Designing a minibinder for cellulose 1,4-beta-cellobiosidase

The target is a sequence from cellulose 1,4-beta-cellobiosidase, a cellulose-degrading enzyme of Acetivibrio thermocellus. Its site consists of beta strands, a short helix and adjoining loops.

Target sequence: MDVKVQYLCENTQTSTQEIKGKFNIVNTGNRDYSLKDIVLRYYFTKEHNSQLQFICSYTPIGSGNLIPSFGGSGDEHYLQLEFKDVKLPAGGQTGEIQFVIRYADNSFHDQSNDYSFDPTIKAFQDYGKVTLYKNGELVWGTPPG

Starting binder: MREGERLLYPSDNGYIVYYTDEENDTFVVIMRDKDGEIEIILVAKSKEEYLEVLDSLKEVLNR

The structures here are predictions, and every binding outcome is inferred from them without measurement.

In the starting design, the binder's fourth strand pairs with the backbone of target Leu52, Phe54 and Cys56, while its helix lies against the target stretch from Ser63 to Pro68. All mutations are in the binder, and each trial starts from, and is compared with, the best design so far.

Problem 1. Binder Glu39, in the fourth strand, pairs with target Leu52 and Phe54, touches target Gln51 and hydrogen-bonds to target Gln53. Binder Glu49, in the helix, hydrogen-bonds to the backbone of target Ser63. What do E39D and E49L do together?

Solution. Predicted binding is greatly reduced, and both are dropped. The binder cannot be placed reliably. Aspartate has less reach than glutamate and leucine's side chain cannot hydrogen-bond, so either could be responsible.

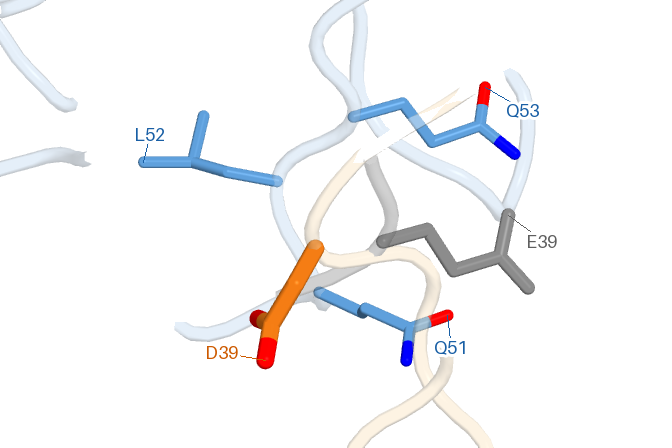
E39D is overlaid on the earlier pose, with the old side chain gray, the new one orange, and target Gln51, Leu52 and Gln53 blue. These views use one predicted model apiece and draw its polar contacts as dashes; only those that persist from model to model count as bonds in the text.

Problem 2. E39D shortens the side chain beside target Gln51 and Gln53, while A44S adds a hydroxyl to a strand residue that grazes target Ser63. How does this pair fare?

Solution. It is far inferior by the score and is discarded. No dependable pose emerges. Two setbacks sharing E39D cast suspicion on the shorter side chain, though neither isolates it.

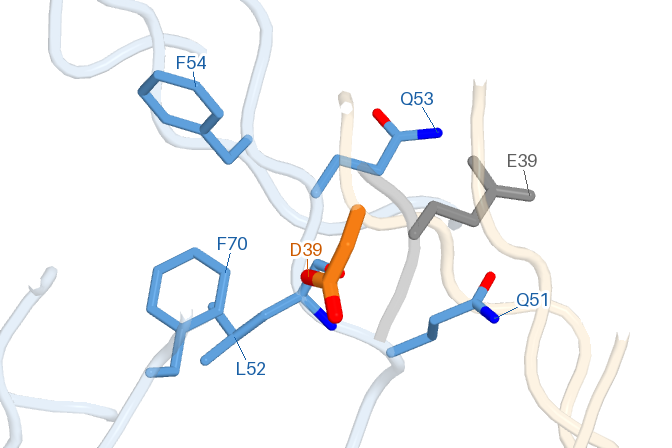
E39D is overlaid on the earlier pose near target Gln51, Gln53, Phe54 and Phe70.

Problem 3. E39Y puts an aromatic ring beside target Gln51 and Gln53. S56A removes the hydroxyl from a helix residue that hydrogen-bonds to the backbone of target Leu66. What follows?

Solution. The pair is expected to hurt, so the starting design stays. Binder Tyr39 still pairs with target Phe54 and now rests against target Phe70, but loses its other partners. Binder Ala56 touches target Gly64 without the former hydrogen bond, and binder Glu37 releases target Leu52. Frayed strand pairing and the missing helix bond may both contribute.

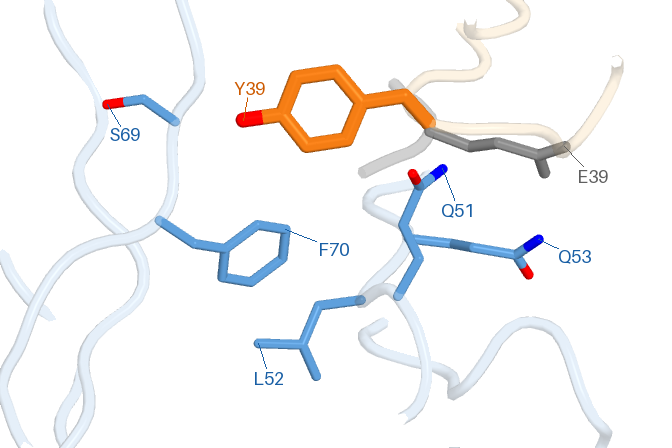
E39Y is shown with target Gln51, Leu52, Gln53 and Phe70.

Problem 4. Binder Lys45, in a loop, only brushes target Tyr58, and binder Tyr50, in the helix, has no consistent target contact. What comes of K45R with Y50L?

Solution. Predicted binding is sharply reduced, and the pair is set aside. The pose is uncertain, so contacts offer no explanation. Binder Tyr50 might support the binder's own fold, but the mutations are not tested separately.

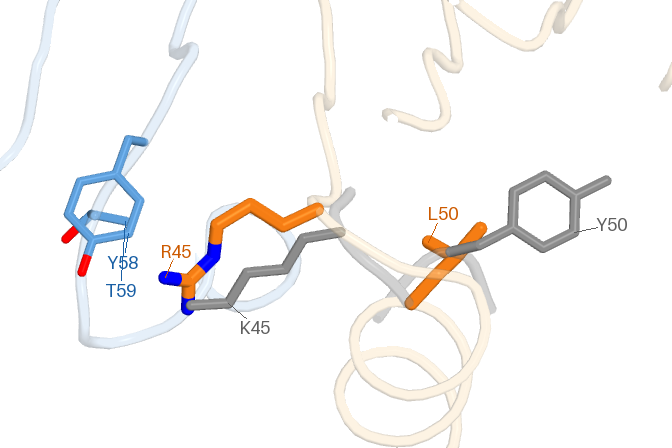
K45R and Y50L are overlaid on the earlier pose, with target Tyr58 and Thr59.

Problem 5. Binder Leu42, in the fourth strand, nestles against target Phe54 and Ser63. What happens when L42V shortens it and K45I removes the charge near target Tyr58?

Solution. By the score, the variant is much inferior and is not kept. It has no reliable placement. Valine may leave a gap at the interface, or isoleucine may suit the loop poorly.

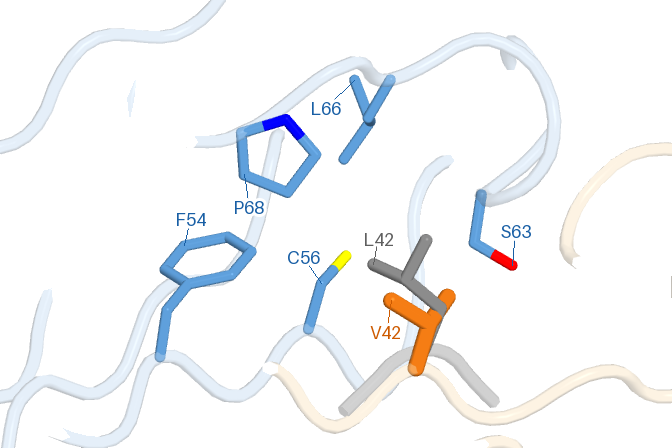
L42V is shown among target Phe54, Ser63, Leu66 and Pro68.

Problem 6. Binder Ile41 pairs with the backbone of target Phe54 and Cys56 and leans on target Ile55. How does I41T fare with K45R, at the loop position skimming target Tyr58?

Solution. Predicted binding is improved, and both mutations carry forward. Binder Thr41, beta-branched like isoleucine and so suited to a strand, keeps the same contacts. Binder Arg45 lies against target Tyr58 and hydrogen-bonds to the backbone of target Ser57, while binder Glu49 gains contact with target Gly62. Arginine's flat, hydrogen-donating end plausibly helps, although credit belongs to the pair, and K45R was not enough alongside Y50L.

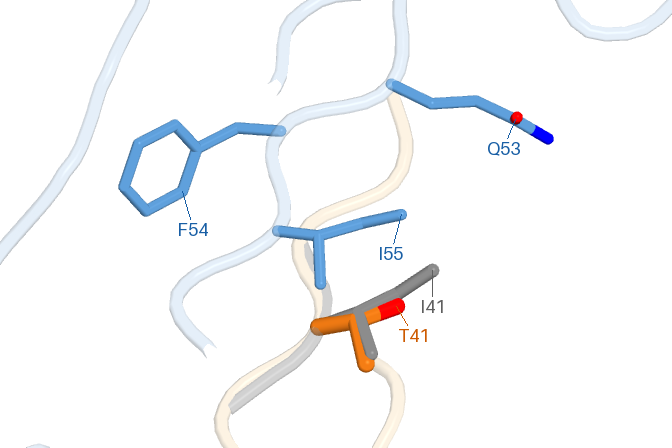
I41T is shown beside target Gln53, Phe54 and Ile55.

Problem 7. Binder Glu39 still hydrogen-bonds to target Gln53 and pairs with target Leu52 and Phe54. What does reversing its charge with E39K do?

Solution. This mutation is expected to hurt badly and is rejected. Binder Lys39 retains target Gln51 and Phe54 but loses target Leu52 and Gln53. As in trial 3, binder Glu37 comes unpaired and binder Ile38 shifts from target Phe70 to target Gln53. Glutamate's side chain can accept a hydrogen bond, unlike lysine's, and probably holds this end of the strand in place.

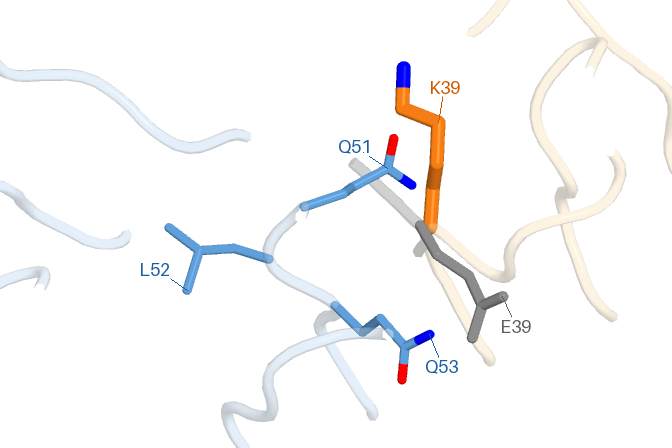
E39K is shown with target Gln51, Leu52 and Gln53.

Problem 8. T41S removes a methyl group beside target Ile55, and R45K replaces the arginine touching target Ser57 and Tyr58. How do these conservative mutations fare?

Solution. The result is far inferior by the score, and neither is adopted. No trustworthy pose is found. Losing beta branching may loosen the strand, and lysine may fail to reproduce arginine's contacts.

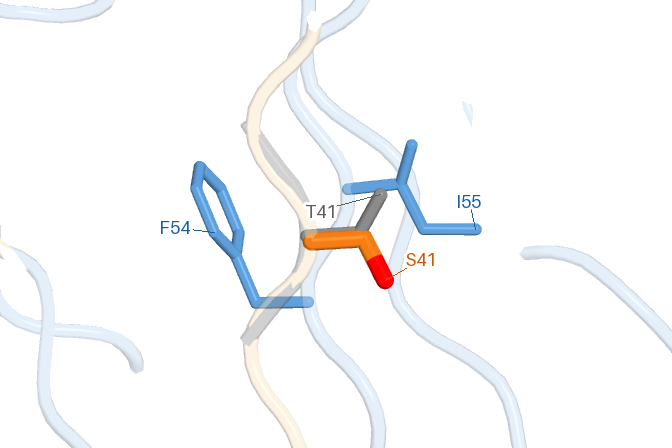
T41S is shown beside target Phe54 and Ile55.

Problem 9. Binder Glu49 now touches target Gly62 and hydrogen-bonds to both the backbone and side chain of target Ser63. What is the effect of E49K?

Solution. Predicted binding is greatly reduced, so glutamate stays. The complex cannot be modelled with confidence. A carboxylate can accept hydrogen bonds from a backbone amide and a serine hydroxyl, a role that lysine presumably leaves unfilled.

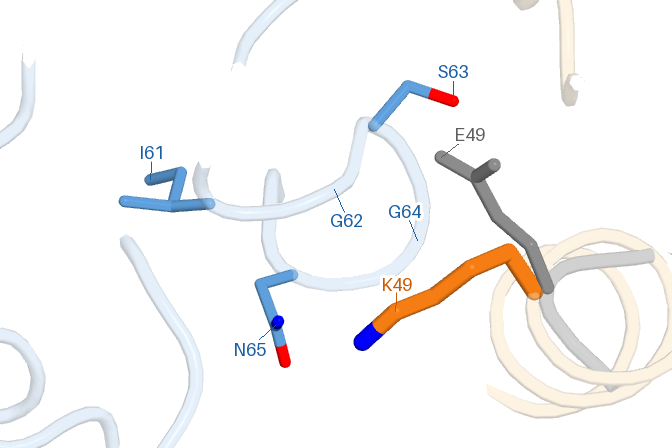
E49K is overlaid on the earlier pose near target Gly62, Ser63 and Gly64.

Problem 10. Neither binder Arg2, in a loop, nor binder Phe27, in the third strand, touches the target consistently. What do R2K and F27Y do?

Solution. They are expected to help, and both join the best design so far. Neither new residue makes a lasting target contact, so the contacts do not explain the gain.

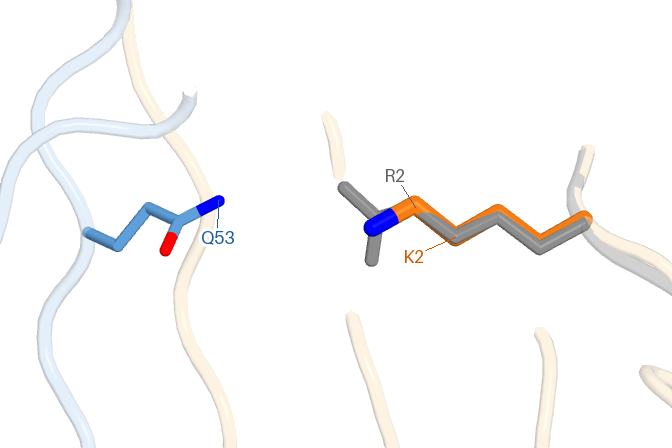
R2K is shown with target Gln53.

Problem 11. Binder Glu59, late in the helix, rests on target Ile67. What happens when E59L makes it hydrophobic?

Solution. Predicted binding is reduced, and glutamate is retained. Binder Leu59 touches the same target residue, leaving the cause unclear. The position may be exposed enough to prefer a polar side chain.

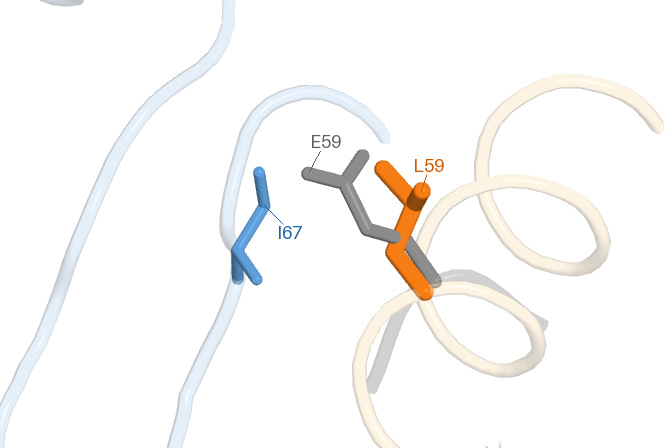
E59L is shown beside target Ile67.

Problem 12. E49D keeps the charge but shortens the helix side chain that hydrogen-bonds to target Ser63. How does it compare?

Solution. Aspartate is far inferior by the score and is not kept. Binder Asp49 has no stable hold on the target, and a salt bridge gained between binder Glu52 and target Lys84 does not compensate. This position apparently needs reach as well as charge.

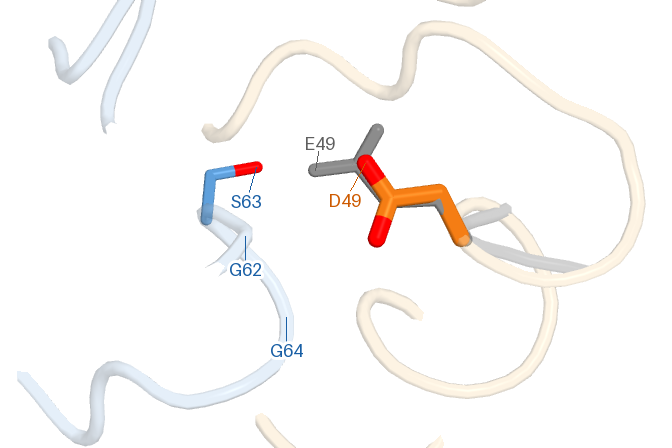
E49D is shown near target Gly62, Ser63 and Gly64.

Problem 13. Binder Lys47 sits in the helix without a regular target partner. What does the charge reversal K47E bring?

Solution. The variant is superior by the score and becomes the best design so far. Binder Glu47 also lacks a steady partner, so contacts give no reason. A negative charge early in a helix may stabilize it.

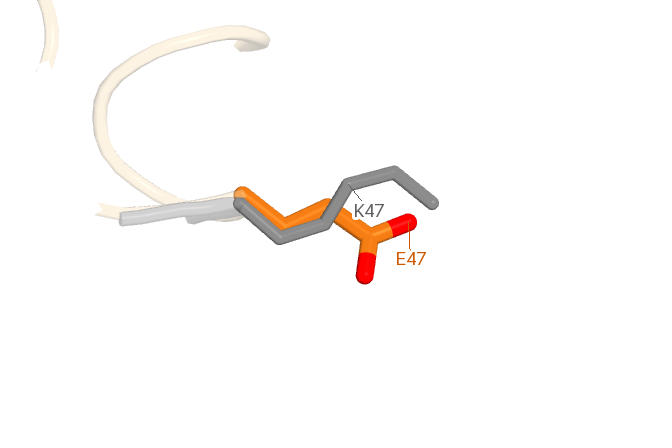
K47E is shown with no target residue near enough to draw.

Problem 14. Binder Ile40, in the fourth strand, sits against target Phe54 and Pro68, and the binder's terminal Arg63 forms a salt bridge with target Glu82. What follows from I40V and R63A?

Solution. Together they are expected to hurt severely, and both are dropped. The binder's position becomes uncertain. Valine offers less hydrophobic bulk and alanine cannot form the salt bridge, so either loss could matter.

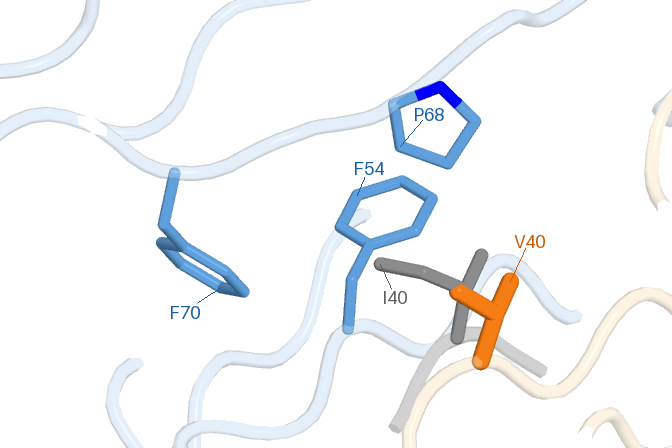
I40V is shown among target Phe54, Pro68 and Phe70.

Problem 15. Binder Leu42 now contacts target Ser63, Leu66 and Pro68, while binder Arg45 engages target Ser57 and Tyr58. How do L42F and R45K fare?

Solution. Predicted binding is much reduced, and the best design so far stands. No convincing pose results. Phenylalanine may crowd its neighbors, but R45K also features in trial 8 and could account for the decline.

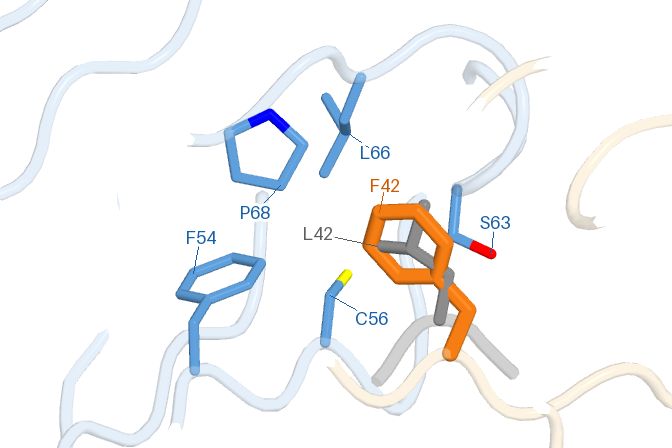
L42F is shown among target Phe54, Ser63, Leu66 and Pro68.

Problem 16. Binder Val43, in the fourth strand, touches target Ser57 and hydrogen-bonds through its backbone to target Cys56 and Ser63. What happens when V43I enlarges it and E49Q neutralizes the glutamate bonded to target Ser63?

Solution. The pair is far inferior by the score and is discarded. Binder Ile43 preserves valine's contacts, but binder Gln49 loses target Ser63 and merely grazes target Gly62. Binder Ser56 also loses hydrogen bonds to target Gly64 and Lys84, and binder Val60 leaves target Pro68. This pattern suggests that E49Q loosens the helix, though V43I may contribute.

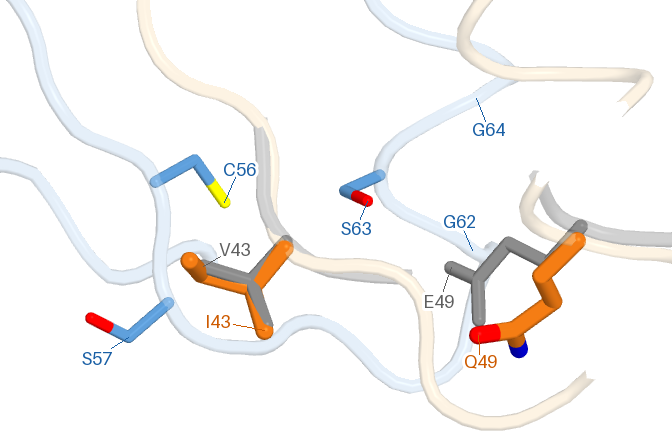
V43I and E49Q are shown with target Cys56, Ser57, Gly62 and Ser63.

The overall best design comes from trial 13 and carries R2K, F27Y, I41T, K45R and K47E. Its predicted binding is greatly improved over the start, and its interface is modelled with confidence.

Final binder: MKEGERLLYPSDNGYIVYYTDEENDTYVVIMRDKDGEIEITLVARSEEEYLEVLDSLKEVLNR

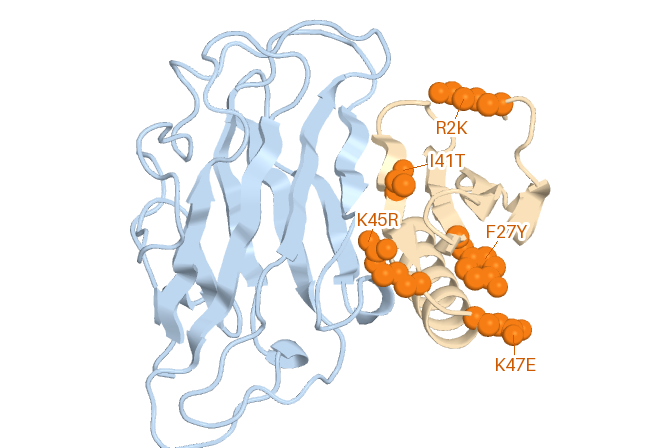
The final complex has the target pale blue, the binder pale orange, and side chains that differ from the start as orange spheres.

The predictions favor a binder strand paired with target Leu52, Phe54 and Cys56. Along it, they prefer binder Glu39 facing target Gln53, with binder Ile40 and Leu42 covering the hydrophobic patch around target Phe54, Leu66 and Pro68. Beta-branched binder Thr41 and Val43 continue the pairing, and binder Arg45 reaches target Ser57 and Tyr58. Except at position 39, these preferences rest on paired mutations.

On the binder's helix, the clearest predicted need is Glu49, whose length and charge both appear to suit target Ser63. Binder Ser56 supplies a small hydrogen-bonding side chain, binder Glu59 and Val60 cover target Ile67, and binder Arg63, just beyond the helix, meets target Glu82. The predictions argue against replacing binder Glu39 or Glu49, putting leucine at binder position 59 and, less certainly, resizing the strand's hydrophobic side chains or returning binder Arg45 to lysine.